How can a small protein hold a surface that mixes greasy side chains, charges and backbone groups that need hydrogen-bond partners? That is the problem this site on an amidohydrolase family protein from Actinomycetes poses for a 68-residue minibinder.

The target sequence is MLWDRAQSLDVPLYLHPSNGVDVADVLSGHPELIGPMWSWGIDTSSHVLRLIFGGVFDRFPTAKLLVGHMGEGLPYALWRLDSRWDFHHHHGVELSLGHPSAYLRRNLWVTTGGVCDVPPLRCAIDALGADRVLFATDYPFESIPVATEFLRSARIFEAEREMISHANAEQLLQIDPVPVG

The binder starts as MRFVEIIQLKLRLPDGIFYIVISIKDKKMAKRALKFVDEVLEELGDDIEVDEEDLEEFKEQLREVINS

Predicted complex (target, then binder):
């Protein structure tokens, strides 16, 4: 099983959008919303939730998941997910950690790829922690100078900038740290 | 500001598209990644799709790191 091997070998997995959102009638007649503009974000974030509610991270608690685009909206949604979990039927689902957000905080890292804007960055940092955000680019679909200037000029603490630019990736990918000058 | 360089391999499974993401600077991670790929391909054989050319290039890059 993929997750068993990923956990046992401590290999993080990046989840890429797929075309599973073809059942979303609300997008019918609007092909401009299909793909990276909108439906990929819904597909990817829904897939993450399916992994959580399907019990993957209860079975494989040290598995590591990486998602681009500042987490596809998930950092914004933590309180809402927990609130709806508390008030609604669980339909036989059991979450060992008690709330969906606990898995997002334990098992998820996000990248900045494709999102060069401060509000989603601040949301990801505040919701998940600065240690859970990695700088990345969606080259060639994103200007690398635009992305690097975004990170250089973002109004975040310098410790957060060092973590996001390289230190978090070094820790996640188990690279020996390069001495900072 | 400095950044981390990576390589990646695309894996298509029934439950989604995943990438393995590896730094090319760490022999230990390269060994784990090679073992991961070999074990996953053997175990999931019929259920996993990978581009054979991409796979061989990815493995060669890992072997170069391991043997450097």
């Amino acid at each position: 099983m993929l997750w068993d091997r990923a956990q046992s070998l401590d290999v993080p997995l990046y989840l890429h959008p797929s075309n599973g959102v073809d059942v979303a009638d609300v997008l019918s007649g609007h092909p401009e919303l299909i793909g990276p503009m909108w439906s990929w974000g819904i597909d990817t974030s829904s897939h993450v939730l399916r992994l959580i509610f399907g019990g993957v991270f209860d079975r494989f608690p040290t598995a590591k998941l990486l998602v681009g685009h500042m987490g596809e909206g998930l950092p914004y949604a933590l309180w809402r997910l927990d609130s709806r979990w508390d008030f609604h039927h669980h339909h036989g689902v059991e979450l060992s950690l008690g709330h969906p957000s606990a898995y997002l905080r334990r098992n998820l890292w996000v990248t900045t790829g494709g999102v060069c804007d401060v509000p989603p960055l601040r949301c990801a940092i505040d919701a998940l922690g600065a240690d859970r955000v990695l700088f990345a680019t969606d080259y060639p679909f994103e200007s690398i100078p635009v992305a690097t200037e975004f990170l250089r000029s973002a109004r975040i603490f310098e410790a957060e900038r060092e973590m996001i630019s390289h230190a978090n990736a070094e820790q996640l990918l188990q690279i020996d740290p390069v001495p900072v000058g | 500001m400095r950044f981390v360089e990576i390589i990646q391999l695309k894996l298509r499974l029934p439950d989604g598209i995943f990438y393995i993401v590896i730094s090319i600077k760490d022999k230990k991670m390269a060994k784990r990644a090679l073992k991961f790929v070999d074990e996953v391909l053997e175990e999931l054989g019929d259920d996993i799709e990978v581009d054979e050319e991409d796979l061989e290039e990815f493995k060669e890059q890992l072997r170069e790191v391991i043997n450097s």

Every structure and outcome here comes from computational prediction, with nothing measured in an assay. Each trial is compared with the parent sequence, the best design so far, and mutations always refer to the binder.

## Trial 1: R2W

The binder's loop residue R2 forms a salt bridge with target E170 and hydrogen bonds to H166 and the V178 backbone. True or false: R2W would cost some predicted binding?

True, the model loses binding. It finds no reliable placement for the mutant, perhaps because tryptophan cannot replace the charge pairing.

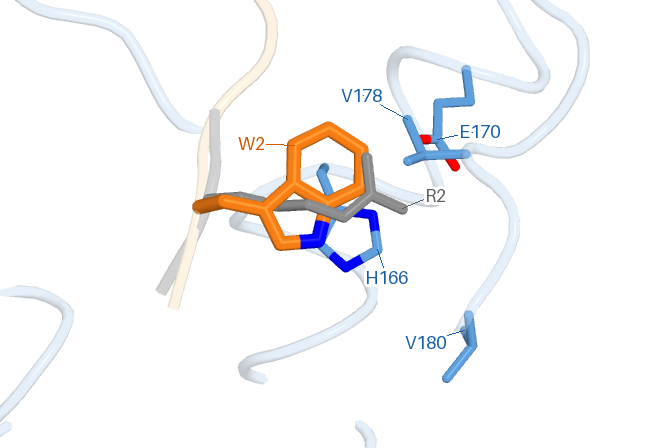
R2W near target H166 and E170, with the old side chain gray, the new one orange and target residues blue. Only one of the repeated predictions is pictured each time, with dashes for its possible hydrogen bonds; the text goes by what most predictions agree on, which may be fewer bonds.

## Trial 2: R2V

Would R2V, putting a small branched residue in place of that same arginine, tighten or loosen predicted binding?

It loosens it, and again the binding geometry is uncertain. With large and small neutral replacements both faring worse, arginine's charge and reach probably matter.

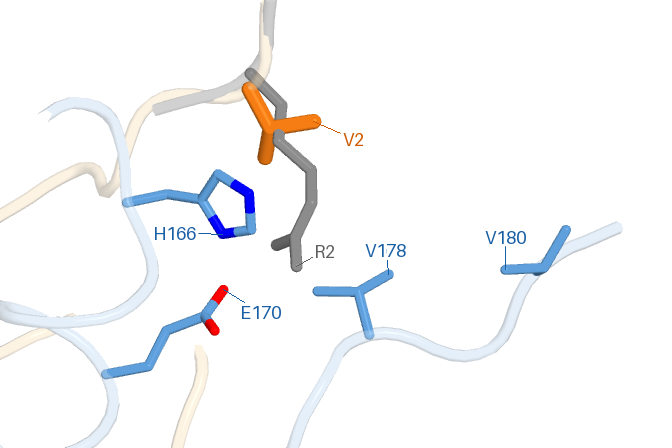
R2V near target H166, E170 and V178.

## Trial 3: D15N

The binder's loop residue D15 makes a backbone hydrogen bond to target H47. Is D15N deleterious to predicted binding?

No, it is about neutral, and the parent sequence stays. The bond survives, as expected of one that does not use the side chain.

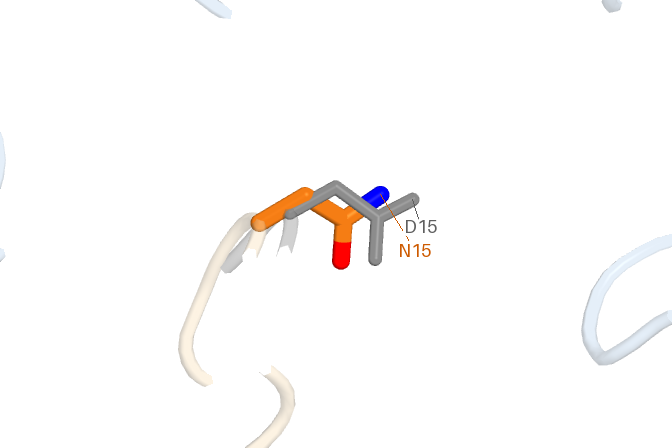
D15N, with no target residue near enough to draw.

## Trial 4: F3Y+F18Y

In the binder, loop residue F3 lies against target F135, T148 and S165, and F18, on the second strand, against target L2, W3, L15 and H47. Does F3Y+F18Y leave predicted binding better or worse?

Far better, and both mutations are carried forward. The rings keep their partners, while binder Y18 and D15 each gain a hydrogen bond to target H47. Tyrosine plausibly suits a greasy patch with a polar rim, though neither mutation can be credited alone.

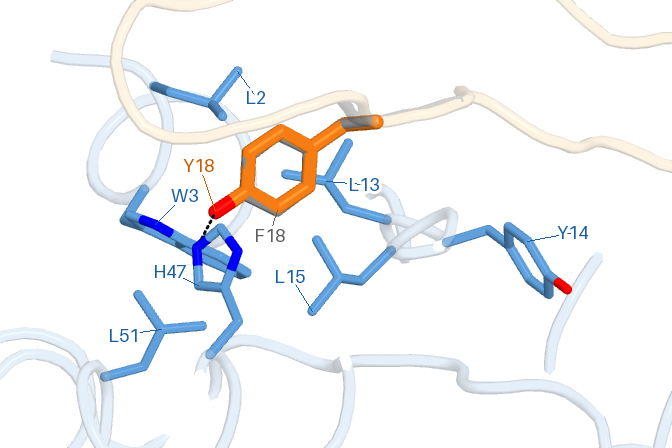
F18Y among target L2, W3, L15 and H47.

## Trial 5: R2T+I17L

Binder R2 engages target H166 and E170, while strand residue I17 pairs its backbone with target H16. Is modelled complex formation favoured or disfavoured by R2T+I17L?

Strongly disfavoured. Binder L17 keeps the pairing, but T2 merely rests against target H166, with no hydrogen bond or salt bridge. Losing arginine is the likelier cause, given the earlier trials.

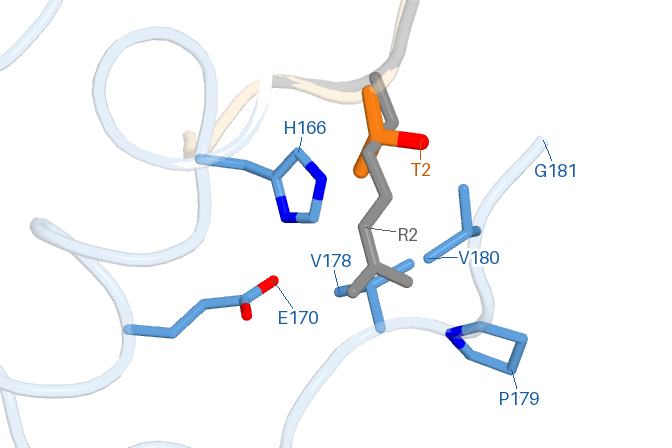
R2T near target H166 and E170.

## Trial 6: I17V+F36L

Binder I17 sits against target H16, and F36, on the first helix, covers target L2, R5, A6, L9, V11 and L13. True or false: I17V+F36L would weaken predicted binding?

True. Valine keeps the contacts with target H16, but leucine no longer reaches target L2, A6 or L13. This broad patch probably needs the aromatic ring, although the pair was not separated.

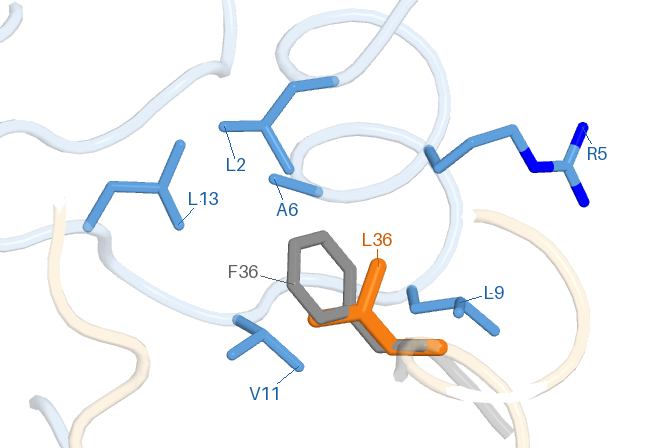
F36L beside target L2, R5, A6, L9, V11 and L13.

## Trial 7: V4S

The binder's loop residue V4 nestles against target H166, A169 and E170. Would you expect V4S to bind more tightly or more loosely?

More loosely, the model says. Serine makes no lasting contact, and neighbouring binder M1 and R2 lose some packing. Valine's nonpolar bulk may help seat the whole N-terminus.

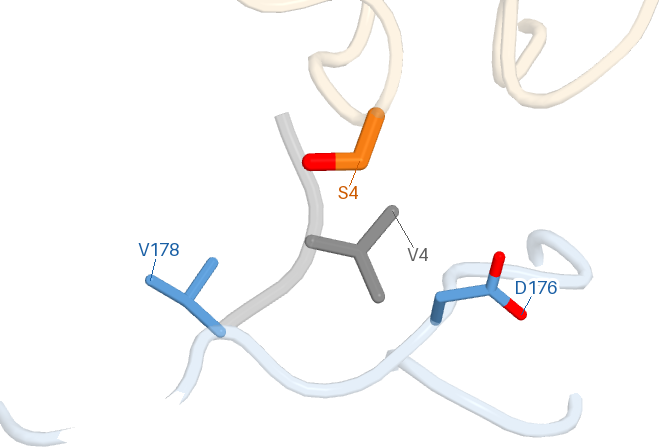
V4S near target D176 and V178, with the old binder laid onto the new pose.

## Trial 8: D15Q+E43K

Binder D15 now hydrogen-bonds to target H47 through both backbone and side chain, and helix residue E43 forms a salt bridge with target R5. Is D15Q+E43K deleterious to predicted binding?

Yes, severely. Glutamine keeps only the backbone bond, and lysine puts a positive charge beside target R5. Repulsion is a likely contributor, though either mutation could matter.

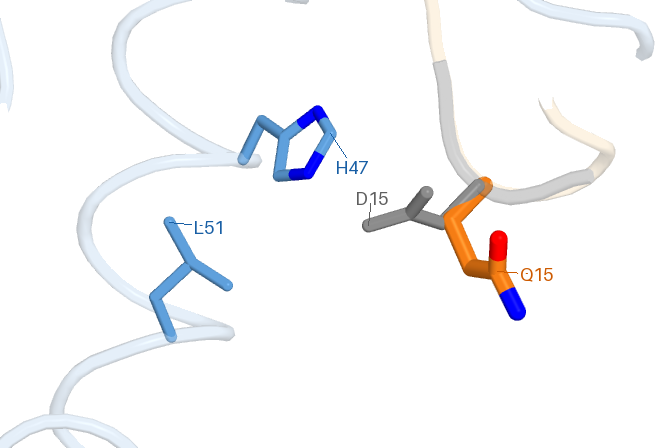
D15Q near target H47 and L51.

## Trial 9: D26S+K28R

The binder's loop residue D26 lies against target Q174 and I175, close to the like-charged D176, with which binder K28 forms a salt bridge from the helix. Does D26S+K28R make predicted binding better or worse?

Better, and both join the parent sequence. Binder S26 hydrogen-bonds to the backbone of target Q174, and R28 also bonds to that residue. These bonds and relief of the acid–acid repulsion may together outweigh the lost salt bridge.

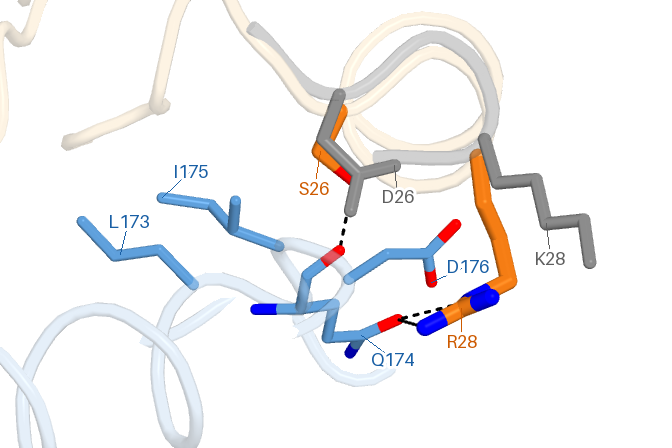
D26S+K28R beside target L173, Q174, I175 and D176.

## Trial 10: I17T+K25V

Binder I17 pairs with target H16, whereas loop residue K25 only grazes target I175. Does I17T+K25V favour or disfavour the modelled complex?

It disfavours it strongly. Binder V25 has no stable contact, T17 moves to target H47, Y18 takes over the pairing with H16, and D15 loses H47. The strand seems to slip out of register, perhaps because position 17 becomes polar.

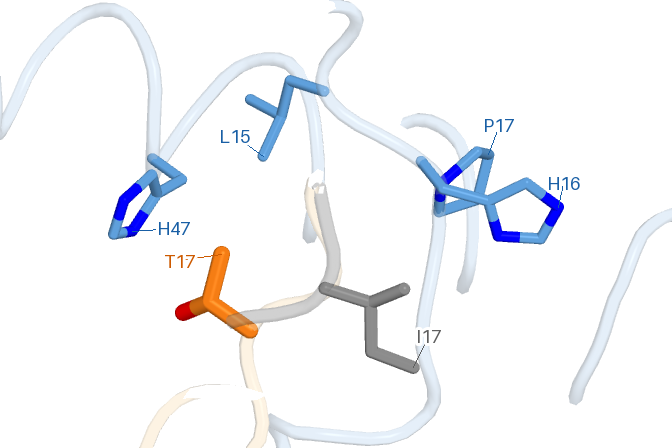
I17T near target L15, H16, P17 and H47.

## Trial 11: S26P

Binder S26 hydrogen-bonds to the backbone of target Q174. True or false: S26P would cost predicted binding?

True, and the loss is large. Proline only brushes target L173, Q174 and I175. It cannot donate a hydrogen bond, and its ring may also constrain the loop awkwardly.

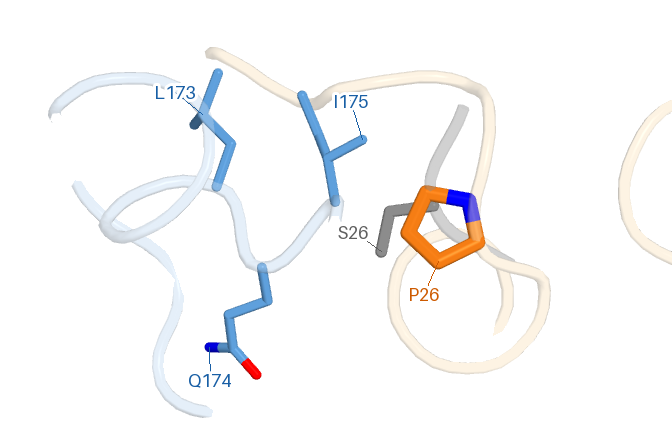
S26P beside target L173, Q174 and I175.

## Trial 12: M1H

The binder's terminal M1 rests on target L151, R152 and S165. Would M1H tighten or loosen predicted binding?

Neither; it is modelled to bind about as well and is not kept. Histidine touches target R161 and S165 instead, suggesting that this end is adaptable.

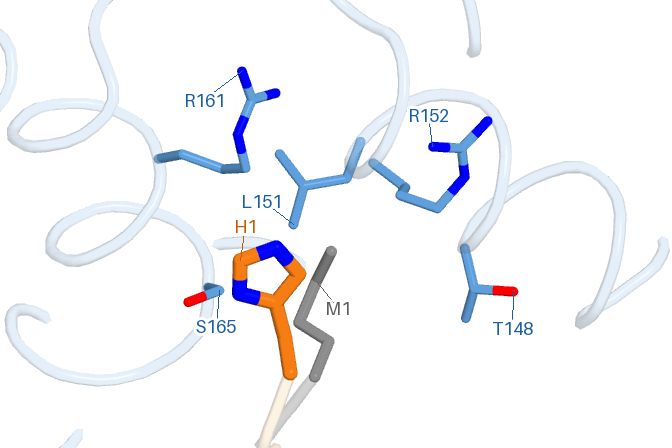
M1H near target L151, R152, R161 and S165.

## Trial 13: Y19F

The binder's strand residue Y19 pairs its backbone with target Y14 and lies against Y14 and H16. Is Y19F deleterious to predicted binding?

Yes. The pose shifts, with binder F19 facing target L2, W3, L13 and L15, and binder D15 leaving target H47. Without its hydroxyl, the ring may prefer the greasy patch and drag the strand out of register.

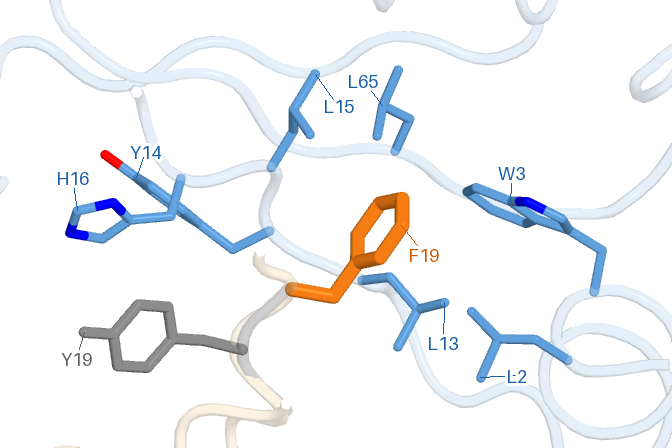
Y19F among target L2, W3, L13, Y14, L15 and H16.

## Trial 14: R2Q+Y19P

Binder R2 bonds with target H166 and E170, and binder Y19 pairs with target Y14. Is predicted binding better or worse with R2Q+Y19P?

Far worse. Glutamine retains only packing against target H166. Proline keeps the contacts at position 19 in the model, although it generally suits strands poorly. The lost salt bridge is again a suspect, but proline may share the blame.

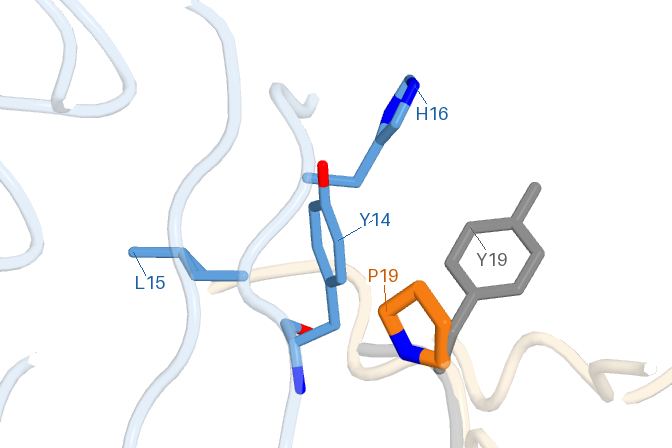
Y19P beside target Y14, L15 and H16.

## Trial 15: I20V

The binder's strand residue I20 makes only glancing contact with target V11, P12 and L13. Is modelled complex formation favoured or disfavoured by I20V?

Favoured, and the mutation is carried forward. Valine still just skims target V11 and L13, so the contacts do not explain the gain.

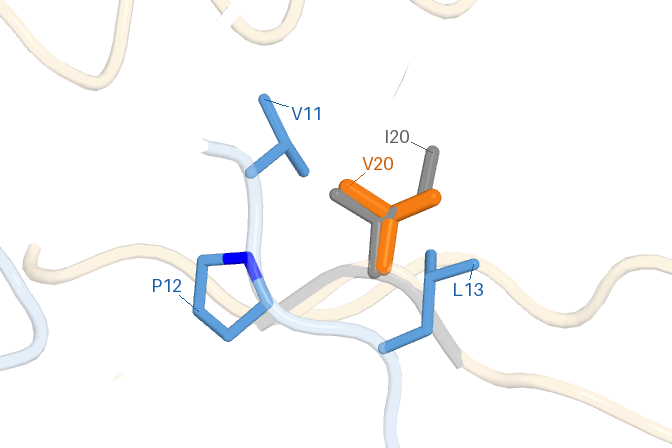
I20V near target V11, P12 and L13.

## Trial 16: M1H+M29L

Binder M1 touches target L151, R152 and S165, and helix residue M29 touches target V11, L173 and Q174. True or false: M1H+M29L would give up predicted binding?

False; it is roughly retained, and the parent sequence stands. Histidine has no persistent contact, while leucine keeps all of M29's partners, so similar nonpolar bulk appears sufficient there.

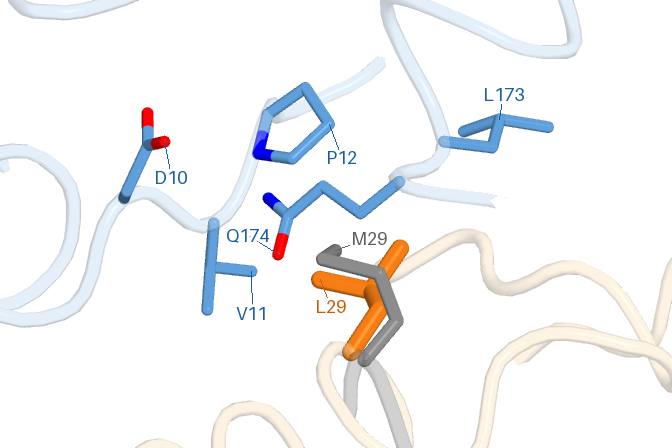
M29L near target V11, L173 and Q174.

## Trial 17: L13Y+E39L

The binder's L13, on its first strand, touches target L2, and its helix residue E39 forms a salt bridge with target R5. Would L13Y+E39L be expected to bind more tightly or more loosely?

More loosely, by prediction. Tyrosine finds no steady partner, and leucine lies against target R5 without pairing its charge. Either loss could be responsible.

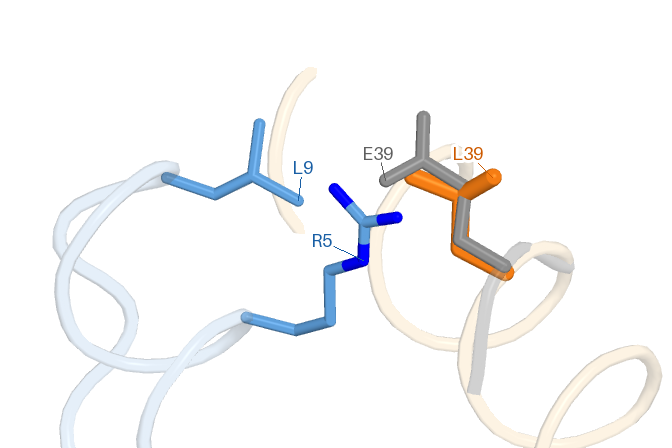
E39L beside target R5 and L9.

## Trial 18: Y19F

Binder Y19 still pairs with target Y14, but now has valine as its neighbour. Is Y19F deleterious to predicted binding in this setting?

Yes, greatly. Phenylalanine again moves to target L2, W3, L13 and L15, and binder R2 also loses its bonds to target H166 and E170. The repeat supports the idea that tyrosine helps hold the strand's register.

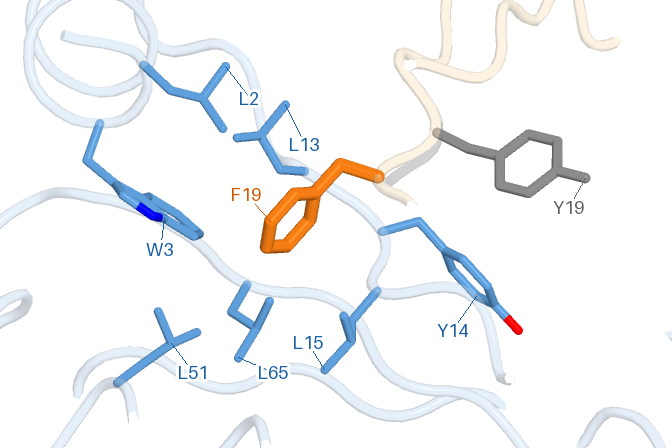
Y19F among target L2, W3, L13, Y14 and L15.

## What the target wants

The best design carries F3Y+F18Y+I20V+D26S+K28R. It is predicted to bind far better than the start, with a confidently modelled interface.

Its sequence is MRYVEIIQLKLRLPDGIYYVVISIKSKRMAKRALKFVDEVLEELGDDIEVDEEDLEEFKEQLREVINS

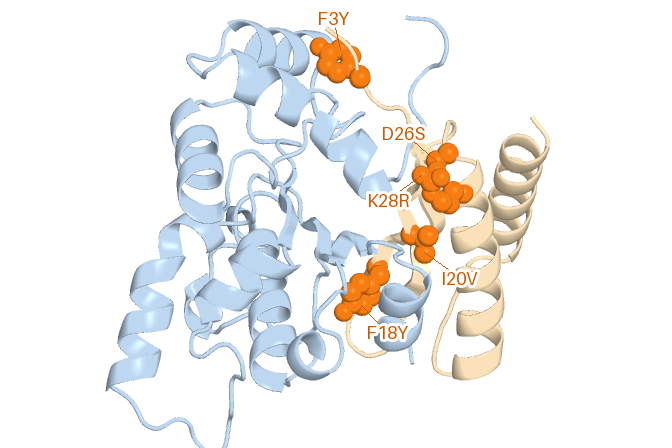
The whole final complex, with the target pale blue, the binder pale orange and side chains that differ from the start as orange spheres.

The predictions favour a binder strand paired with target Y14 and H16, with a nonpolar residue at binder position 17, tyrosines at 18 and 19, and valine at 20. Binder Y18 and D15 supply hydrogen bonds to target H47.

At the binder's N-terminus, they favour arginine at 2 for target H166 and E170, an aromatic ring at 3 and valine at 4. Along its helix, they favour phenylalanine at 36 over the target's greasy patch and acids at 39 and 43 facing target R5. Serine at binder position 26 with arginine at 28 suits target Q174, while binder positions 1 and 29 tolerate the replacements tried.

The predictions argue against removing binder R2, making position 4 polar, or placing proline at 26 or phenylalanine at 19. Less certainly, since these mutations came in pairs, they discourage shrinking binder F36, making position 17 polar or setting a positive charge beside target R5.